# Shaping a minibinder for S-adenosylmethionine decarboxylase proenzyme

A histidine, able to give or take a hydrogen bond and offering a flat ring to pack against, sits on a strand studded with lysine and arginine. That strand belongs to our target, the S-adenosylmethionine decarboxylase proenzyme from Selenomonadaceae.

The target sequence, possibly one domain of the protein: MDIQSRLLTVDFYNCKAEKCSDEDALRTKVSQALRELDLIPLQIISDVQESGHISLMALLPDGHLALHTHPELRHVSLDIYLCAEDAALDPIAQVMRKALQPEKTKSTHLRRGDFRSPAEIRPKTTTRVAPIRKIKSTGAKVIRILARRNRG

The starting minibinder, 93 residues long: GRLDYERAYRRLRREYPESFRAHPELYRRLREAARRAKREGKSADELVTIHIEIVERYLLENGYAVQITSEQDADGTLMTVPMPDGPLPFLIV

Modelled complex:
């Protein structure tokens, strides 16, 4: 069994400035864009920094969407990750493109979870697990790893 | 309009001759596919899909990650593959 996921990254350049600055409109448009794939987010969170930058995250059943604006640069970044083999993510990006009215869009599509060498990267079959040692060790490492990822 | 793949191919060869020298088999496959698709009356969307499939297969055969970049503006769309020795354009429309 191969887990295949797709990541789409999009940069929208020279957007209309007023389109980069309206948190409520962006939340609404992200919800509309996700409906192109029949996705209802589990949660959408957003924040407007003192700088005017907007950050938005949508948690999906098997993925996420992230959006960040820099109105002073008229730039918006959009990341969409789905753990689904055949998901076409472009419709989401096109809804956002129409909403942001950029002069240029640059996107990159990646496939992840590629098990081309299954012997080396597939999990080995196990029949028993020692949960007590695993729980103590996993908890401590998970906290530190997540903190490092969130910084950068 | 209608996508003219022979015109797009000649433009790519004229503007990116070093890519053609570095990856002659890829561009041979792309040209053959475009000629076949024209004979078969394929739509513009079908031709784009065929190009992407050929590029993905070429990348896998040569051990590269499957990664495709698209740049879209008022003048058109350029599709490239990021490669260690520089971007590899494969479609201009």
């Amino acid at each position: 069994m191969d887990i295949q996921s797709r990541l789409l990254t999009v940069d929208f350049y020279n957007c209309k400035a007023e389109k980069c600055s309206d948190e409520d409109a962006l939340r609404t448009k992200v919800s509309q864009a996700l409906r192109e794939l029949d996705l209802i987010p589990l949660q959408i969170i957003s924040d407007v920094q003192e700088s005017g930058h907007i950050s938005l995250m949508a948690l999906l059943p098997d993925g996420h969407l992230a959006l960040h604006t820099h109105p002073e640069l008229r730039h918006v970044s959009l990341d969409i990750y789905l753990c689904a083999e055949d998901a076409a993510l472009d419709p989401i990006a096109q809804v956002m493109r129409k909403a942001l009215q950029p002069e240029k869009t640059k996107s990159t599509h990646l496939r992840r979870g590629d098990f081309r060498s299954p012997a080396e990267i597939r999990p080995k079959t196990t029949t028993r697990v020692a949960p007590i040692r695993k729980i103590k060790s996993t908890g401590a490492k998970v906290i530190r790893i997540l903190a490092r990822r969130n910084r950068g | 309009g209608r996508l003219d793949y022979e015109r797009a191919y000649r433009r790519l060869r004229r503007e990116y001759p070093e890519s053609f020298r570095a990856h002659p088999e890829l561009y041979r496959r792309l040209r053959e596919a475009a000629r076949r698709a024209k004979r078969e009356g394929k739509s513009a969307d079908e031709l784009v899909t065929i190009h992407i499939e050929i590029v993905e297969r070429y990348l896998l055969e040569n051990g590269y990650a499957v990664q495709i970049t698209s740049e879209q503006d008022a003048d058109g769309t350029l599709m490239t593959v990021p490669m260690p020795d520089g971007p590899l354009p494969f479609l201009i429309v």

Each trial makes one or more replacements in the working design, meaning the best one so far, and is compared with it. All structures and changes in binding here are computed, and none is confirmed by measurement.

## Trial 1: Y64→W

With Y64→W, the binder scores about level with the start. This loop position trades tyrosine for a larger aromatic, but neither version can be placed reliably on the target, so there are no contacts to compare. The tyrosine stays.

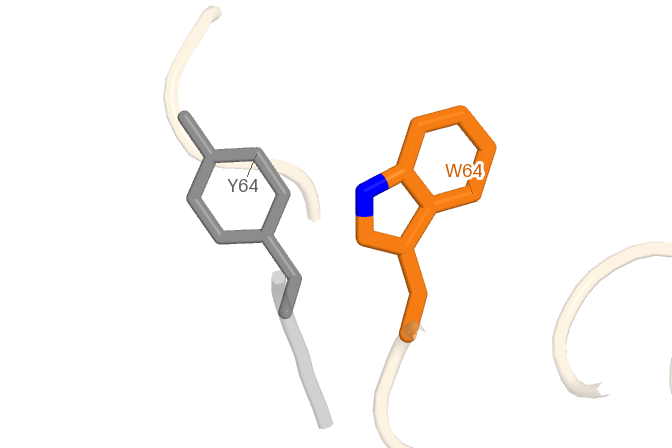
Y64→W, with the old side chain gray and the new one orange; target residues, blue in these close-ups, are too distant to appear here. These views use one predicted model apiece and draw its polar contacts as dashes; the text follows the consensus of the predictions, so the two can differ.

## Trial 2: E53→I/L60→R

The pair E53→I/L60→R, both in the binder's fourth helix, is predicted to bind far better, and a credible arrangement of the complex emerges. The new R60 hydrogen-bonds to target Q4 and forms a salt bridge with target E85. It also rests against target R111, despite their shared positive charge. Binder I53 only grazes target A88.

Arginine offers polar interactions that leucine cannot, while removing E53 may ease repulsion near an acidic target loop. Either could matter, and this trial cannot separate them. Both enter the working design.

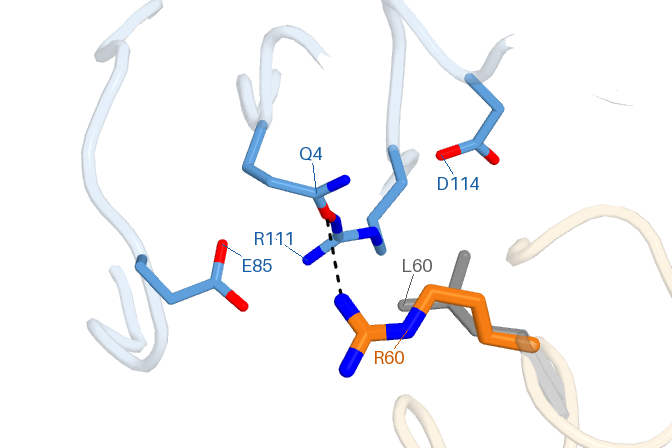
L60→R with target Q4, E85, R111 and D114, the old binder overlaid on the new pose.

## Trial 3: V66→D

Computed binding goes down with V66→D. In the binder's first strand, valine lies against target R111 and shares a backbone hydrogen bond with it. Aspartate keeps both contacts and adds a salt bridge, which looks attractive locally.

However, the binder shifts: its R60 now meets target R116, and its T49 loses a hydrogen bond to target D90. The new charge pair may cost a better fit elsewhere. Valine is retained.

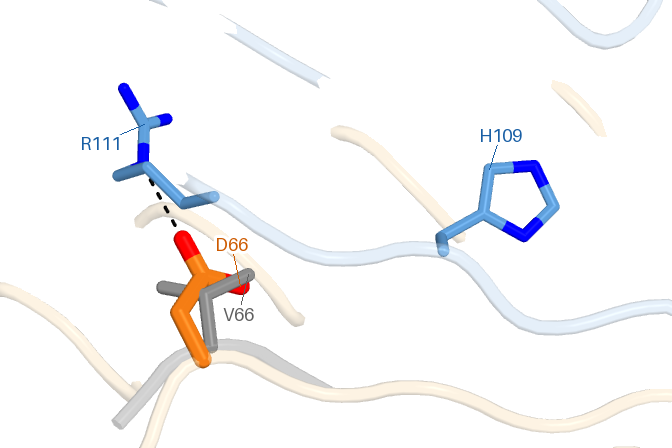
V66→D beside target H109 and R111.

## Trial 4: I52→R

I52→R is predicted to be harmless, with no clear gain. The isoleucine, in the fourth helix, leans on target D90. Arginine adds a salt bridge to that residue, hydrogen-bonds to target H109 and reaches target A88. As the binder adjusts, its D45 meets target Q94 and its R60 pairs with target D2.

The arginine also comes close to target R6, and repulsion there may offset the added contacts. The working design keeps I52.

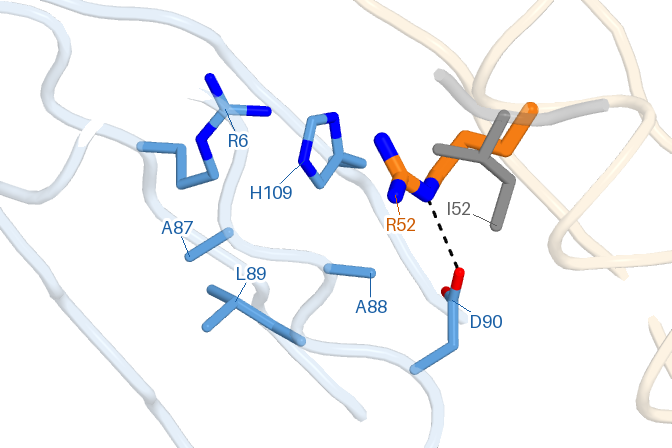
I52→R among target R6, A87, A88, L89, D90 and H109.

## Trial 5: S70→Q/D73→K

S70→Q/D73→K scores far below the working design. Both positions lie in the first strand, where S70 makes a backbone hydrogen bond to target S107 and D73 touches target K104. After the replacements, the model has no dependable placement for the binder.

A bulkier glutamine might disturb the strand pairing, or lysine might be repelled by target K104. Neither explanation is isolated, and both replacements are dropped.

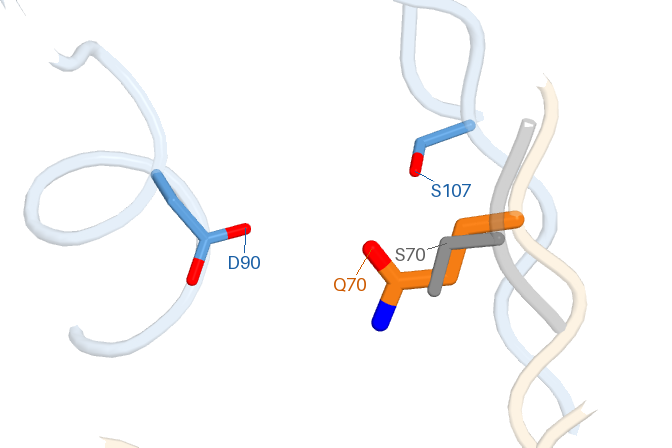
S70→Q with target D90 and S107.

## Trial 6: E56→D

With E56→D, the design is predicted to bind more tightly. Glutamate at this fourth-helix position forms salt bridges with target R6 and R111. Aspartate, one methylene shorter, keeps the bridge to R6 and exchanges the other for a hydrogen bond to target H109.

Binder I52 now also settles against H109, although binder R60 approaches the like charge of target R6. The shorter acid plausibly lets the helix fit more snugly around the histidine. D56 is carried forward.

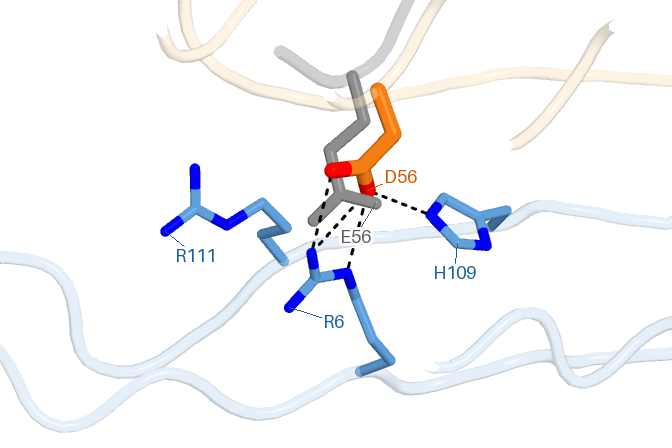
E56→D with target R6, H109 and R111.

## Trial 7: T49→D

T49→D is predicted to be very harmful. Threonine, in the fourth helix, sits against target D90 and hydrogen-bonds to it. Aspartate keeps no lasting contact, and its helix neighbours let go too: binder I52 leaves target D90 and H109, and binder I53 leaves target A88.

The likely cause is that a hydrogen-bond donor has become a negative charge facing another acid. New contacts from binder D56 to target R111, and from binder T69 to target K106 and T108, do not compensate. T49 stays.

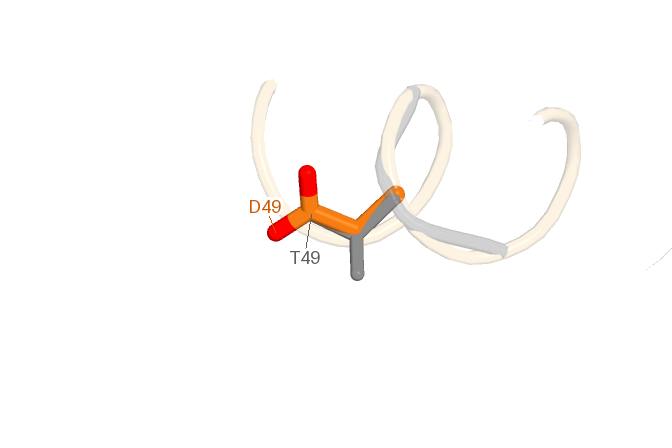
T49→D, with the old binder superimposed on the new pose and no target residue near enough to show.

## Trial 8: L3→I

Computed binding goes up with L3→I. This first-helix residue has no persistent contact with the target before or after, so the contacts do not explain the gain. The binder does shift, and moving the side chain's branch point may alter its internal packing. I3 joins the working design.

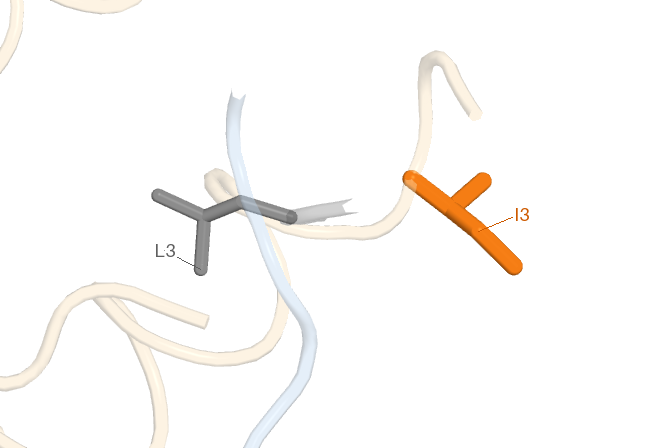
L3→I, with the old binder overlaid on the new pose and no target residue within drawing range.

## Trial 9: Y16→T/L47→Q

The design carrying Y16→T/L47→Q is predicted to bind more weakly. Y16, in a binder loop, brushes target T138, and threonine loses that light touch. Position 47, in the fourth helix, has no stable target contact in either form.

The binder moves, perhaps because giving up an aromatic ring and a leucine loosens its own fold. The blame cannot be divided, and neither replacement is kept.

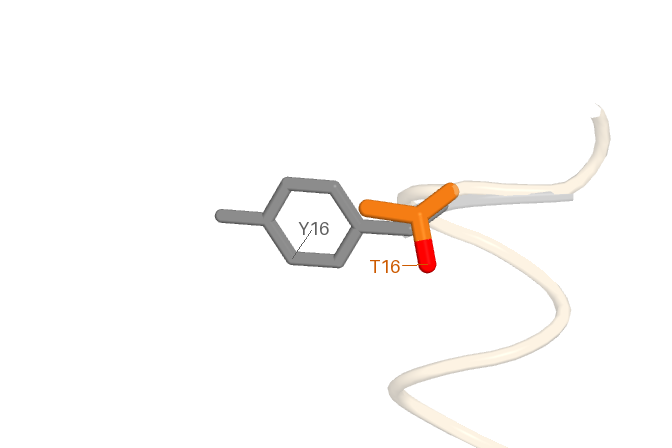
Y16→T, with the old binder laid over the new pose and no target residue close enough to draw.

## Trial 10: D75→N

D75→N leaves computed binding essentially unchanged. It removes a charge from a binder loop while preserving the side chain's shape. The pose shifts, but neither residue engages the target consistently, which fits the neutral result. D75 remains.

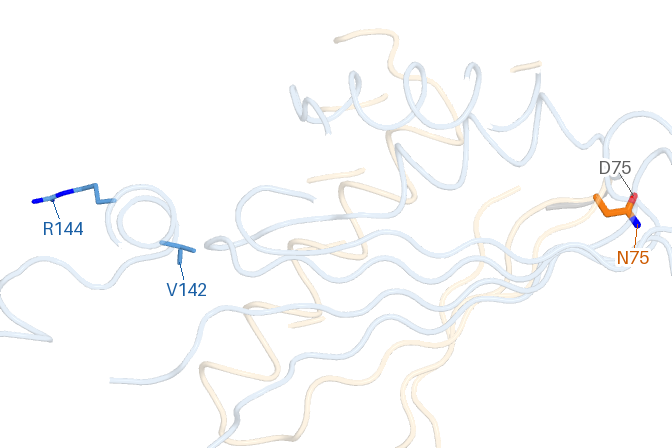
D75→N with target V142 and R144.

## Trial 11: R36→Q

R36→Q scores about the same as the working design. Neither side chain at this third-helix position holds on to the target. The modelled binder adopts a different pose, which the local contacts do not account for. R36 is left in place.

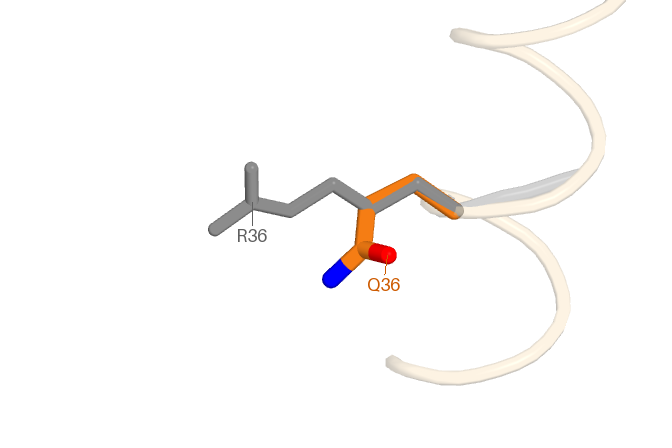
R36→Q, with the old binder aligned to the new pose and no target residue near enough to appear.

## Trial 12: Y5→F/D73→L

Y5→F/D73→L is predicted to bind far worse. Position 5, in the first helix, makes no sustained target contact with or without its hydroxyl. In the working design, strand residue D73 just skims target E103, whereas leucine lies against target K104. The binder shifts, and its D56 regains a salt bridge to target R111.

Both trials that remove D73 fare badly, suggesting that an acid suits this lysine-bearing end of the target strand. Each includes another replacement, though, so the case is unproven. Y5 and D73 stay.

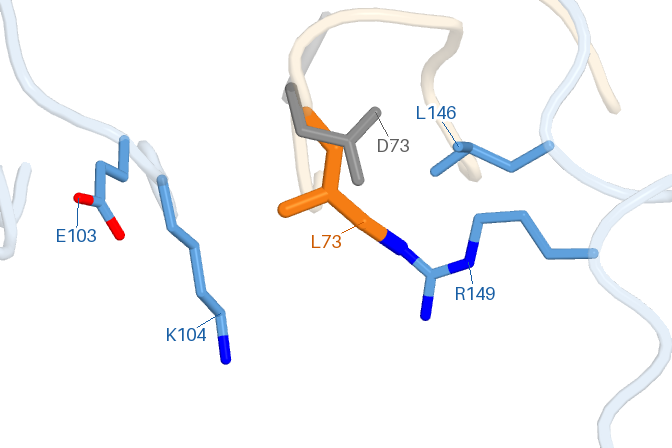
D73→L with target E103, K104, L146 and R149, the old binder overlaid on the new pose.

## Trial 13: R11→Q

The prediction for R11→Q is weaker binding. Neither residue at this first-helix position has a steady partner on the target, but the binder moves so that its L12 and Y16 meet target I145. Those added contacts do not explain the loss; the arginine may instead help support the binder's own structure. It is retained.

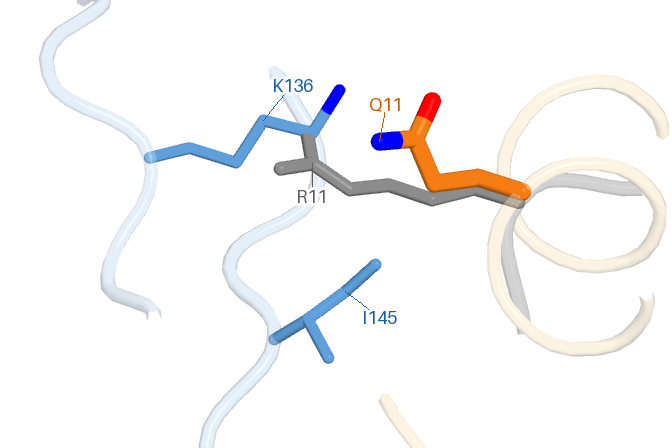
R11→Q with target K136 and I145, the old binder superimposed on the new pose.

## Trial 14: E18→W

E18→W is predicted to be neither helpful nor harmful. The pose shifts, yet the large ring in the second helix finds no lasting target contact, just as the glutamate finds none. Extra hydrophobic surface seems to buy nothing here, and E18 stays.

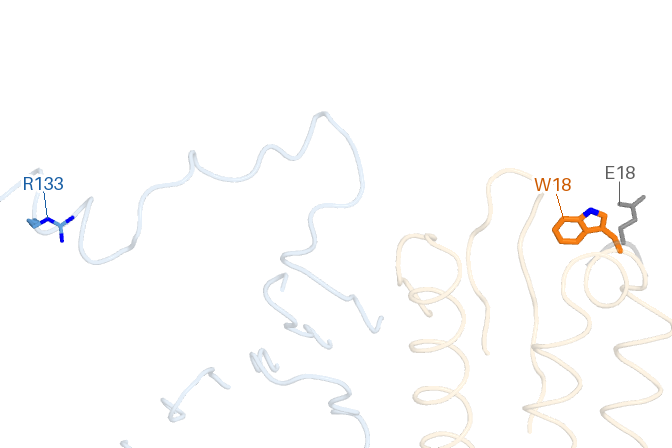
E18→W near target R133.

## Trial 15: A44→G/I92→V

A44→G/I92→V scores below the working design. Position 44 is in the fourth helix and position 92 in the third strand, and neither contacts the target reliably before or after. Glycine tends to destabilize helices, and valine fills less space than isoleucine, so either might loosen the fold and cause the accompanying shift in pose. Neither is adopted.

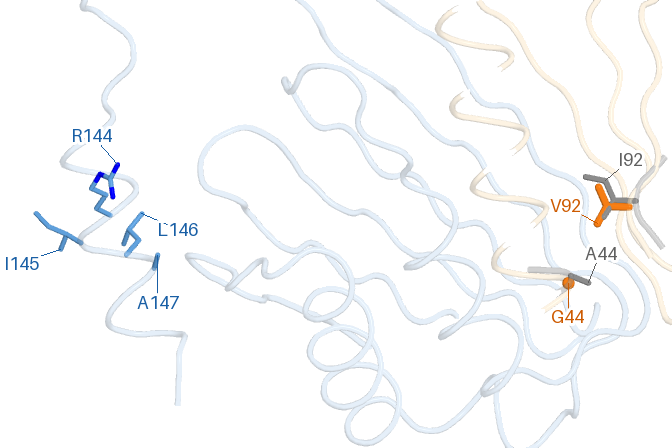
A44→G/I92→V with target R144, I145, L146 and A147.

## The resulting design: L3→I/E53→I/E56→D/L60→R

The best design is the one reached in trial 8. It scores far above the start, and its interface is predicted with confidence.

Its sequence: GRIDYERAYRRLRREYPESFRAHPELYRRLREAARRAKREGKSADELVTIHIIIVDRYLRENGYAVQITSEQDADGTLMTVPMPDGPLPFLIV

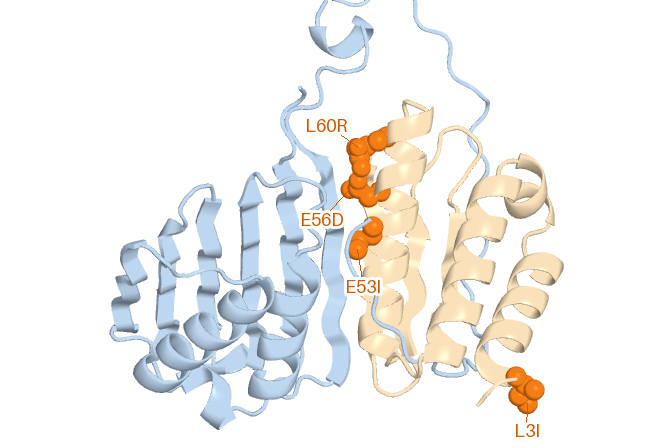
The whole final complex, with the target pale blue, the binder pale orange and the side chains that differ from the start as orange spheres.

## What this target wants from a binder

The predictions favor a strand and a helix working together. Binder V66, I68, S70 and Q72 make backbone hydrogen bonds with target R111, H109, S107 and T105, respectively. Side chains reinforce this pairing: binder E71 forms a salt bridge with target K104, and Q72 hydrogen-bonds to target Q94. At position 66, strand-friendly valine is preferred to aspartate.

Along the binder's fourth helix, the favored pattern is threonine at 49 to hydrogen-bond with target D90, and a short acid at 56 to engage target R6 and H109. Isoleucines at 52 and 53 cover target D90, H109 and A88, though arginine is tolerated at 52. Complementary charges flank this patch, with binder D45 meeting target R97 and K98, and binder R57 and R60 meeting target D86. The benefit of I53 and R60 is established in the models only as a pair.

The predictions argue against an acid at 49 and against changing S70 and D73 together to glutamine and lysine. They also give no reason to chase a salt bridge to target R111, since every variant that gains one scores lower. Away from the interface, they prefer isoleucine to leucine at binder position 3 and arginine to glutamine at 11, so even residues with no steady hold on the target deserve care.